# A minibinder against a bacterial ribosomal protein acetyltransferase

The starting design was a helical minibinder of 93 residues. It sat with its third and fourth helices against a patch of strands and loops on the target, the bacterial [ribosomal protein bS18]-alanine N-acetyltransferase. All structures and binding outcomes here were computed, not measured.

Target: MASDVQIRLMDIPDIDGVLDVEHDSFPTPWTREAFYNEITKNQYAYYLVAVDGEKVIGYCGLWVIVDSSHITNIAVHSSMRREGIGEALLHGSMEMARMLGAERISLEVRVSNEPAQAMYRKFGFENGGIRKQYYTDNQEDALVMWVKL

Starting design: RLDFEIEKEFKKIGRTTGVDEDELEEEKEEFKKELEKYIKENPINEENKKELDKFIVKQLVKVLRAHGIDVSDYFGLLINIANYLAEVVVEEQ

Predicted structure:
């Protein structure tokens, strides 16, 4: 992990920085209002940011319902990739899920995204199935992966 | 009004999950009973609506699991139904 990177809960002032990561990372980015509503109104959502000093360089979204959890997104700004930040966000979200009583955690990942899949397998995730044409930008299938916490 | 809205939301569950409405009847009646009991035992208002919402989500998880449905496929459905029904209960108080 790069020096001085911290993982912490997302708050309203972080939204602009999260939007920068979102627009860097995704062809169909969420809006400012969507993030605002998610972190202020969805009591099942727990969002983490990776910050380098004052700068948001990554985020991870987590939903927890009863004993199940799901990573909604995990993104690291392209300028900071391959410095262990994605792994730090994943670790933090798994710890958050454990503290909230989740017994498993799941996610979707593009079938073509071999580096992300390798990272998830390193953390114990296993293949759970395929969601056909899940990604609307190119109709790519999603691999569902999960692990017991 | 609450019973009618519960009927409507269970039809939505059936359509979304593919479970026949007849197969949901027992779970729906149990859901109604548990919710009525909770409301009777816990005064509901805007200050505790979030706790009611959580209770409703727990009951909906039981409904889905009774039919072998993976809850993680339907988080959004559960969140939306619970939020709506919690609002209906608050409006009726």
């Amino acid at each position: 992990m790069a020096s001085d990177v911290q993982i912490r809960l997302m708050d309203i002032p972080d939204i602009d920085g999260v939007l920068d990561v979102e627009h860097d990372s995704f062809p169909t980015p969420w809006t400012r209002e969507a993030f605002y509503n998610e972190i202020t109104k969805n009591q099942y959502a727990y969002y983490l940011v990776a910050v380098d000093g004052e700068k948001v360089i990554g985020y991870c979204g987590l939903w927890v319902i009863v004993d199940s959890s799901h990573i909604t997104n995990i993104a690291v700004h392209s300028s900071m990739r391959r410095e262990g930040i994605g792994e730090a966000l994943l670790h933090g979200s798994m710890e958050m899920a454990r503290m909230l009583g989740a017994e498993r955690i799941s996610l979707e990942v593009r079938v073509s995204n071999e580096p992300a899949q390798a990272m998830y397998r390193k953390f114990g995730f296993e293949n759970g199935g395929i969601r056909k044409q899940y990604y609307t930008d190119n109709q790519e299938d999603a691999l569902v992966m999960w692990v017991k916490l | 009004r609450l019973d009618f809205e519960i009927e409507k939301e269970f039809k939505k569950i059936g359509r979304t999950t593919g479970v026949d409405e007849d197969e949901l009847e027992e779970e729906k009646e149990e859901f109604k009973k548990e919710l009525e009991k909770y409301i009777k035992e816990n005064p509901i208002n805007e200050e505790n609506k979030k706790e009611l919402d959580k209770f409703i989500v727990k009951q909906l998880v039981k409904v889905l699991r009774a039919h072998g449905i993976d809850v993680s496929d339907y988080f959004g459905l559960l969140i939306n139904i619970a939020n709506y029904l919690a609002e209906v209960v608050v409006e009726e108080q």

From the binder's third helix, K50, D53, K54 and V57 met the target loop carrying Q43 and Y44. From the fourth, F75 and I79 lay against the surface around target I65. Binder R65, D70 and D73 formed salt bridges with target D67, R104 and R131, respectively. Each mutant was made from the working design, the best one so far.

1. The first mutant was V61E, in the third helix, where valine only grazed target I65 and V66. The change was predicted to destabilize the complex severely. No reliable pose emerged, perhaps because a charged group is costly to place beside two hydrophobic side chains.

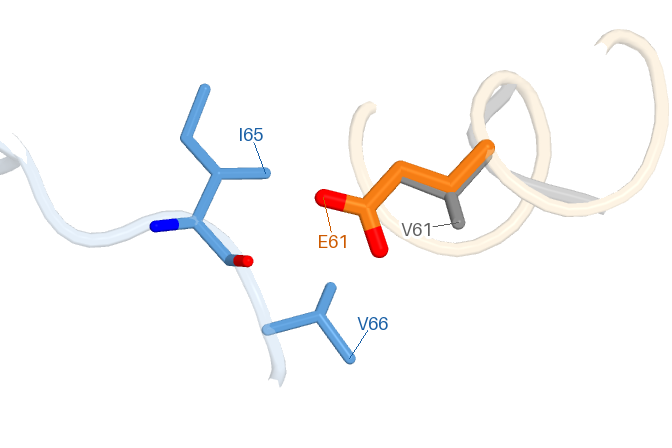
V61E is laid onto the earlier design's pose near target I65 and V66, with the old side chain gray, the new one orange and target residues blue. Throughout, dashed lines are the polar contacts of just the one model drawn; the text counts only contacts that most of the models share.

2. Further along that helix, R65Q replaced an arginine that paired with target D67 and hydrogen-bonded to S68. The result was a predicted loss, with the binder's placement uncertain. Glutamine can hydrogen-bond but has no charge, so the missing salt bridge was a likely cause.

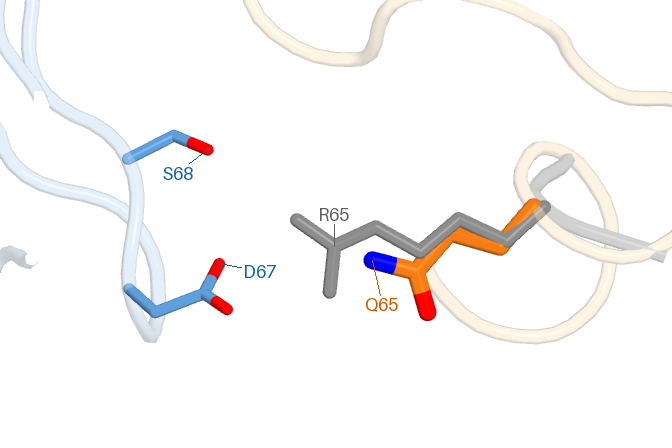
R65Q is shown with target D67 and S68.

3. F75V changed the fourth-helix phenylalanine that rested against target W63, I65, S68, S69 and H70. A large predicted loss followed, and the model found no convincing arrangement. Valine was probably too short to cover that surface.

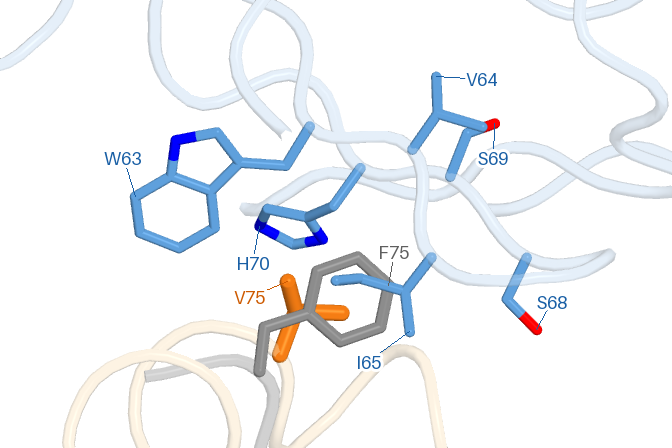
F75V appears among target W63, I65, S68, S69 and H70.

4. F75P exchanged the same ring, which spanned the target strands from W63 to H70, for proline. This was predicted to destabilize the complex. Proline kept only target W63, which binder I79 now also touched. Lost reach likely mattered, and proline may also have strained the helix.

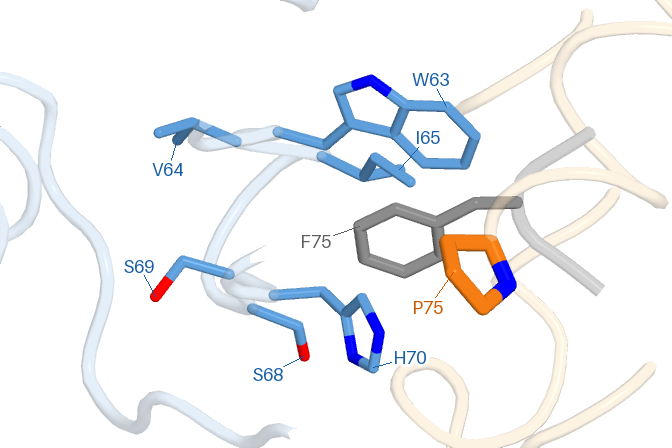
F75P is drawn against target W63, I65, S68, S69 and H70.

5. The next mutant combined D53V, K54Y and K58D in the third helix. The aspartate had hydrogen-bonded to target Q43 and Y44, while the lysines had leaned on target Q43 and brushed V66, respectively. The predicted loss was large, leaving no dependable pose. Removing the aspartate's side-chain hydrogen bonds may have contributed, but no change was isolated.

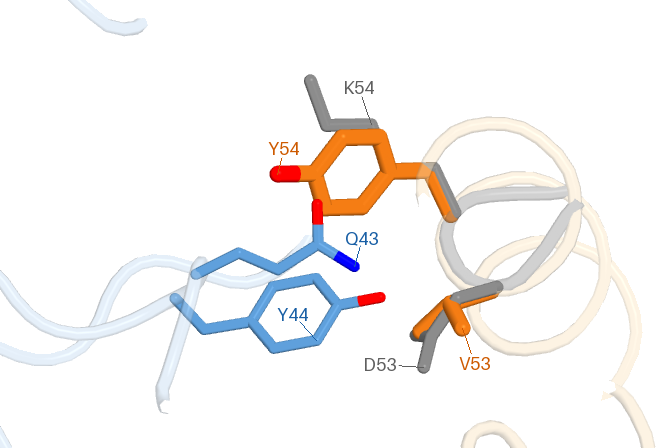
K54Y and D53V are overlaid on the earlier pose beside target Q43 and Y44.

6. V57M lengthened a third-helix side chain that lay against target Y44. It was predicted to stabilize the complex, and this mutant replaced the start as the working design. Methionine kept target Y44 and also reached I65, suggesting that its flexible, nonpolar chain filled space between them. Elsewhere, binder D73 gained packing against target R131, and binder I79 against target W63.

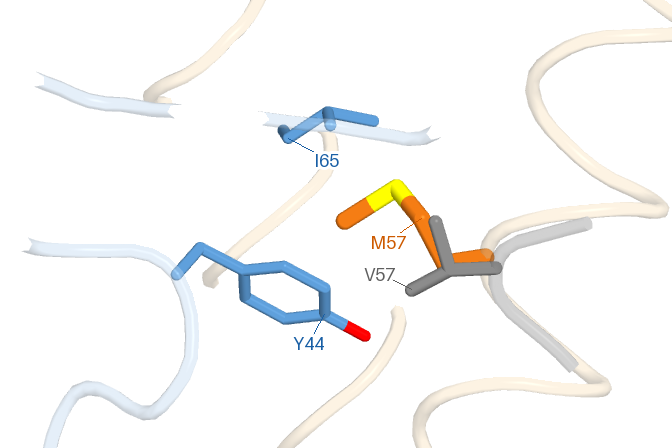
V57M is shown with target Y44 and I65.

7. F75L put leucine in place of the ring covering target W63, I65, S68, S69 and H70. The outcome was a predicted loss. Leucine held target W63 and I65 but gave up the rest, so hydrophobic character without enough reach seemed insufficient.

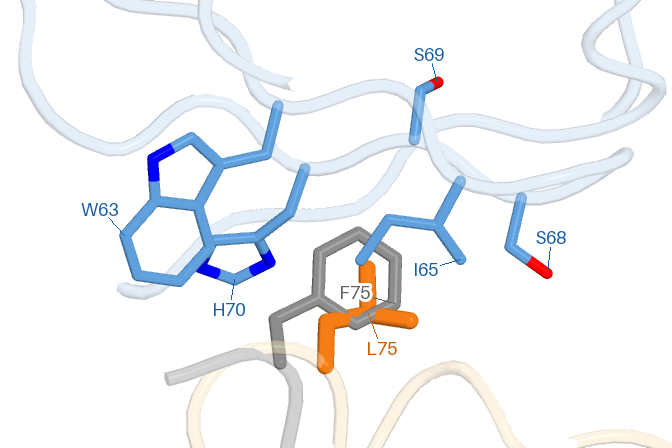
F75L appears with target W63, I65, S68, S69 and H70.

8. D53Y, D70W and G76V came together. Binder D53 had hydrogen-bonded to target Q43 and Y44, loop residue D70 had paired with target R104, and fourth-helix G76 had skimmed target W63. The combination was predicted to destabilize the complex greatly, and gave no trustworthy pose. Lost polar contacts or added bulk could each have been responsible.

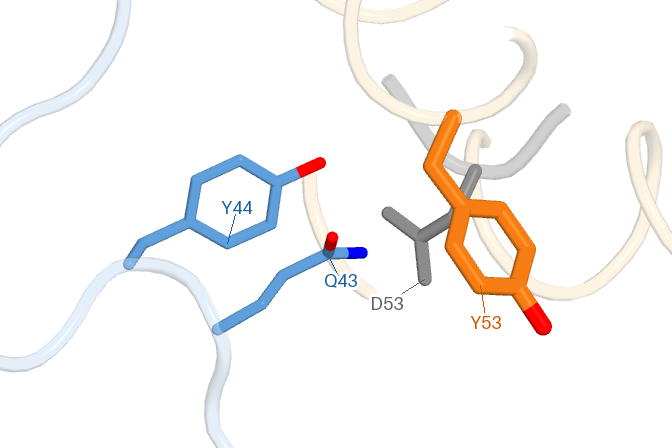
D53Y is drawn beside target Q43 and Y44.

9. Another mutant joined R65L, D70E and F75L. The arginine had engaged target D67 and S68, the aspartate target R104, and the phenylalanine the target strands around W63 and H70. Together they brought a large predicted loss, with no clear placement. F75L had already cost something alone, and removing the arginine's charge plausibly added to that; the effect of D70E could not be separated.

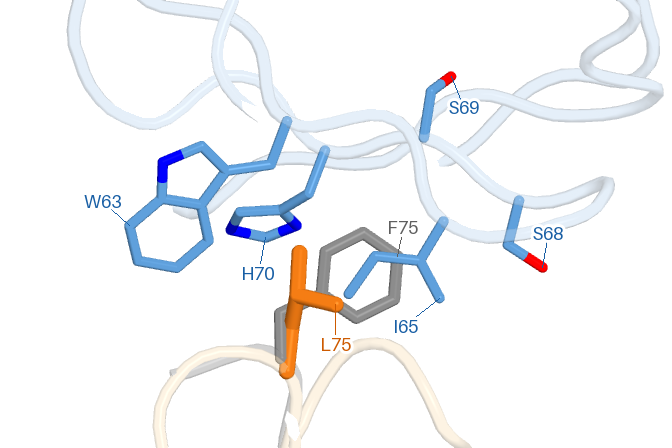
F75L is laid onto the earlier pose among target W63, I65, S68, S69 and H70.

10. Then came N48T, K54R and I79M. The asparagine, in the third helix, had no lasting target contact, the lysine rested on target Q43, and the isoleucine touched target N42, Y44, W63 and I65. This was a predicted gain, and all three changes entered the working design. Binder T48 stayed off the interface, while R54 hydrogen-bonded to target Q43 and lay against both Q43 and Y44. Binder M79 kept target Y44, W63 and I65 but not N42. Arginine's longer reach and extra hydrogen-bond donors may have helped, though no single change could take the credit.

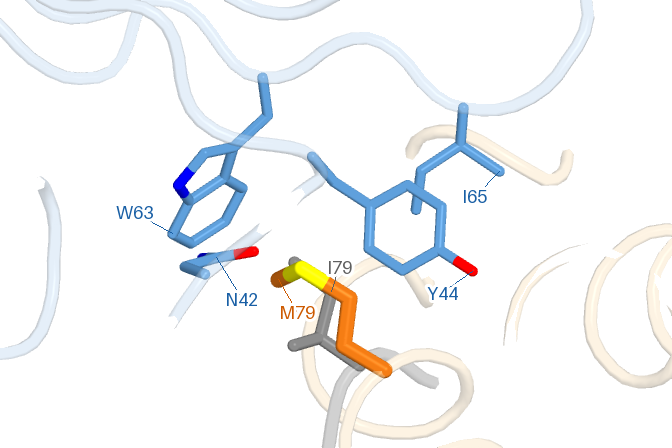
I79M is shown with target N42, Y44, W63 and I65.

11. F75M swapped the ring lying across target W63, I65, S68, S69 and H70 for an unbranched chain. The change was predicted to stabilize the complex and was carried forward. Methionine touched the same residues, so the contacts alone did not explain the gain. Perhaps it matched the ring's reach while adapting better to the surface.

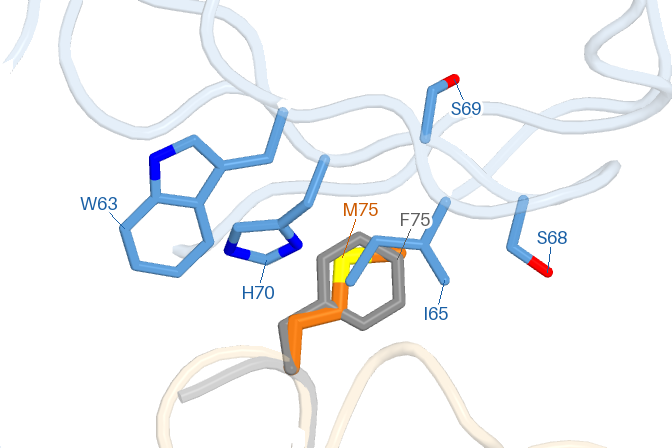
F75M appears against target W63, I65, S68, S69 and H70.

12. R54L replaced the arginine that hydrogen-bonded to target Q43 and lay along Y44. The predicted loss was large, and the binder could not be placed with confidence. Leucine's side chain cannot hydrogen-bond, suggesting that this loop preferred a long, polar partner.

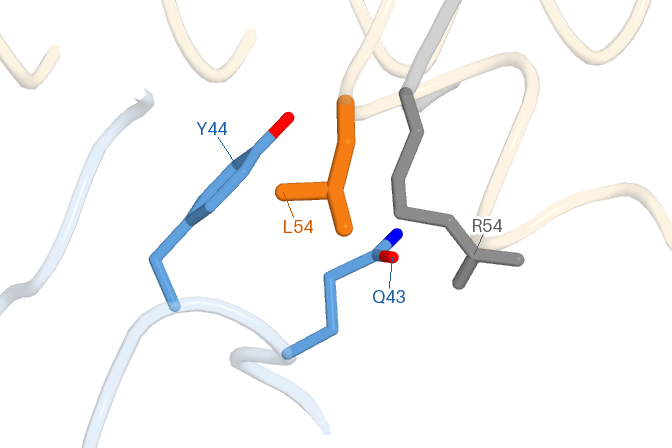
R54L is drawn with target Q43 and Y44.

13. In the fourth helix, S72H enlarged a serine that only lightly touched target H70, R104, S106 and R131. It was predicted to destabilize the complex. Yet histidine hydrogen-bonded to target H70, S106 and R131 and pressed against the first two. These contacts did not account for the loss, although crowding or the cost of stripping water from polar groups might have outweighed them.

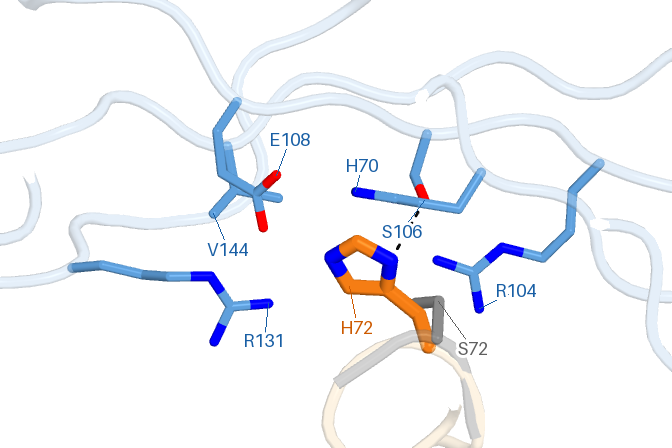
S72H is shown among target H70, R104, S106 and R131.

14. M79L changed the fourth-helix methionine nestled against target Y44, W63 and I65. A large predicted loss resulted. Leucine met those same residues, leaving the cause unclear; its branched shape may have fitted less well between the aromatic rings.

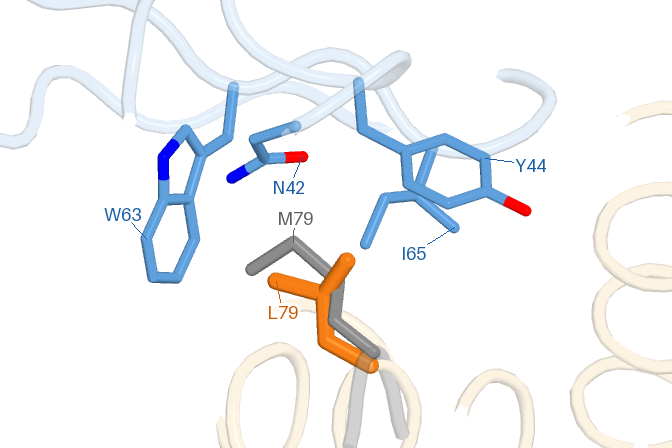
M79L appears with target N42, Y44, W63 and I65.

15. V61D revisited the third-helix valine, which by now rested against target V66. This change was predicted to destabilize the complex strongly, and no credible pose was found. As with glutamate, a carboxylate probably suited the nonpolar surroundings poorly.

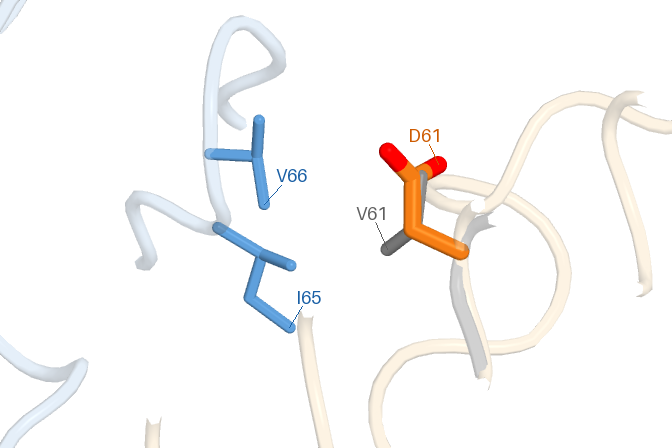
V61D is overlaid on the earlier pose near target I65 and V66.

16. T17V altered a first-helix threonine with no persistent target contact. Predicted stability was essentially unchanged, and the working design kept its threonine. Valine also stayed clear of the target, which likely explained the indifference.

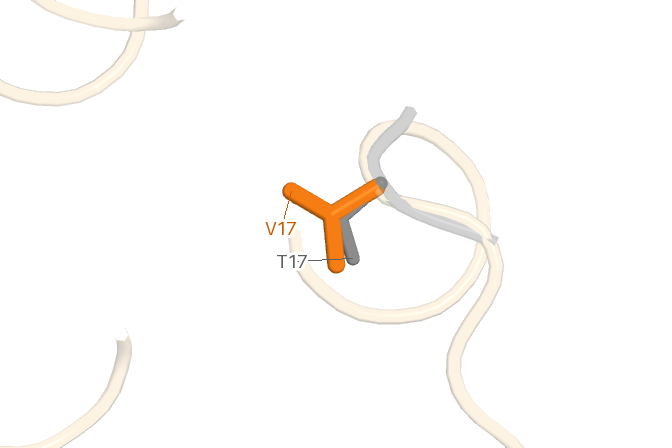
T17V is shown with no target residue near enough to draw.

17. M57G removed the side chain that bridged target Y44 and I65. The predicted loss was severe, with the pose unresolved. Glycine presumably left that hydrophobic space empty and may have loosened the third helix.

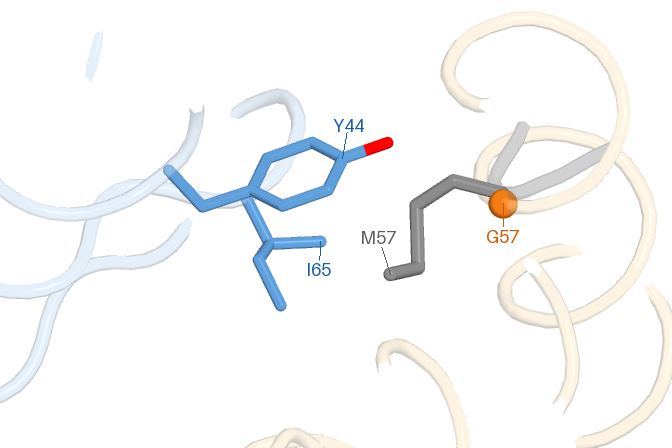
M57G is laid onto the earlier pose beside target Y44 and I65.

18. V61M put a longer nonpolar chain where valine met target V66. It was predicted to destabilize the complex sharply, and yielded no reliable placement. Taken with the two acidic mutants, this suggested that the site needed a compact side chain as well as a nonpolar one.

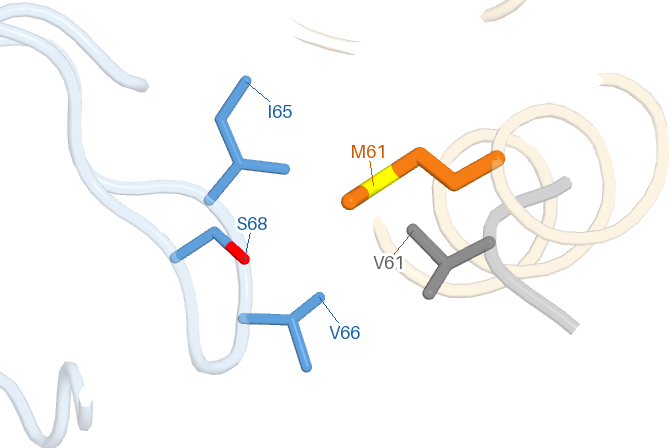
V61M is drawn with target I65, V66 and S68.

The best design overall was mutant 11, carrying N48T, K54R, V57M, F75M and I79M. It showed a large predicted gain over the start, and its interface was modelled with confidence.

Final design: RLDFEIEKEFKKIGRTTGVDEDELEEEKEEFKKELEKYIKENPINEETKKELDRFIMKQLVKVLRAHGIDVSDYMGLLMNIANYLAEVVVEEQ

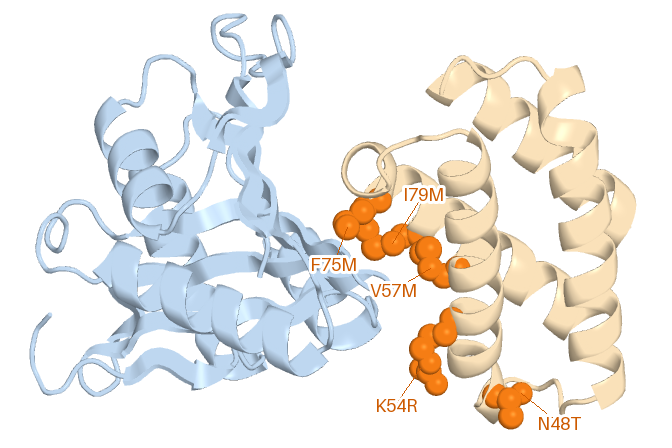
The whole final complex is shown with the target pale blue, the binder pale orange and side chains that differ from the start as orange spheres.

What the predictions favored against this target was a hydrophobic center built from long, flexible side chains. Methionines at binder positions 57, 75 and 79 together covered target Y44, W63 and I65, with M75 extending to target S68, S69 and H70. Beside them, binder position 61 did best with a compact valine against target V66.

Around that center, the favored design offered matched polar partners. Binder K50, D53 and R54 held the target's Q43 and Y44 loop through hydrogen bonds and packing. Binder R65, D70 and D73 supplied opposite charges to target D67, R104 and R131, though only R65 among these three was changed alone.

The predictions argued against shorter side chains at binder position 75, glycine at 57, leucine at 54 or 79, negative charge or extra length at 61, and loss of the charge at 65. They also preferred serine to histidine at 72, even though histidine added hydrogen bonds.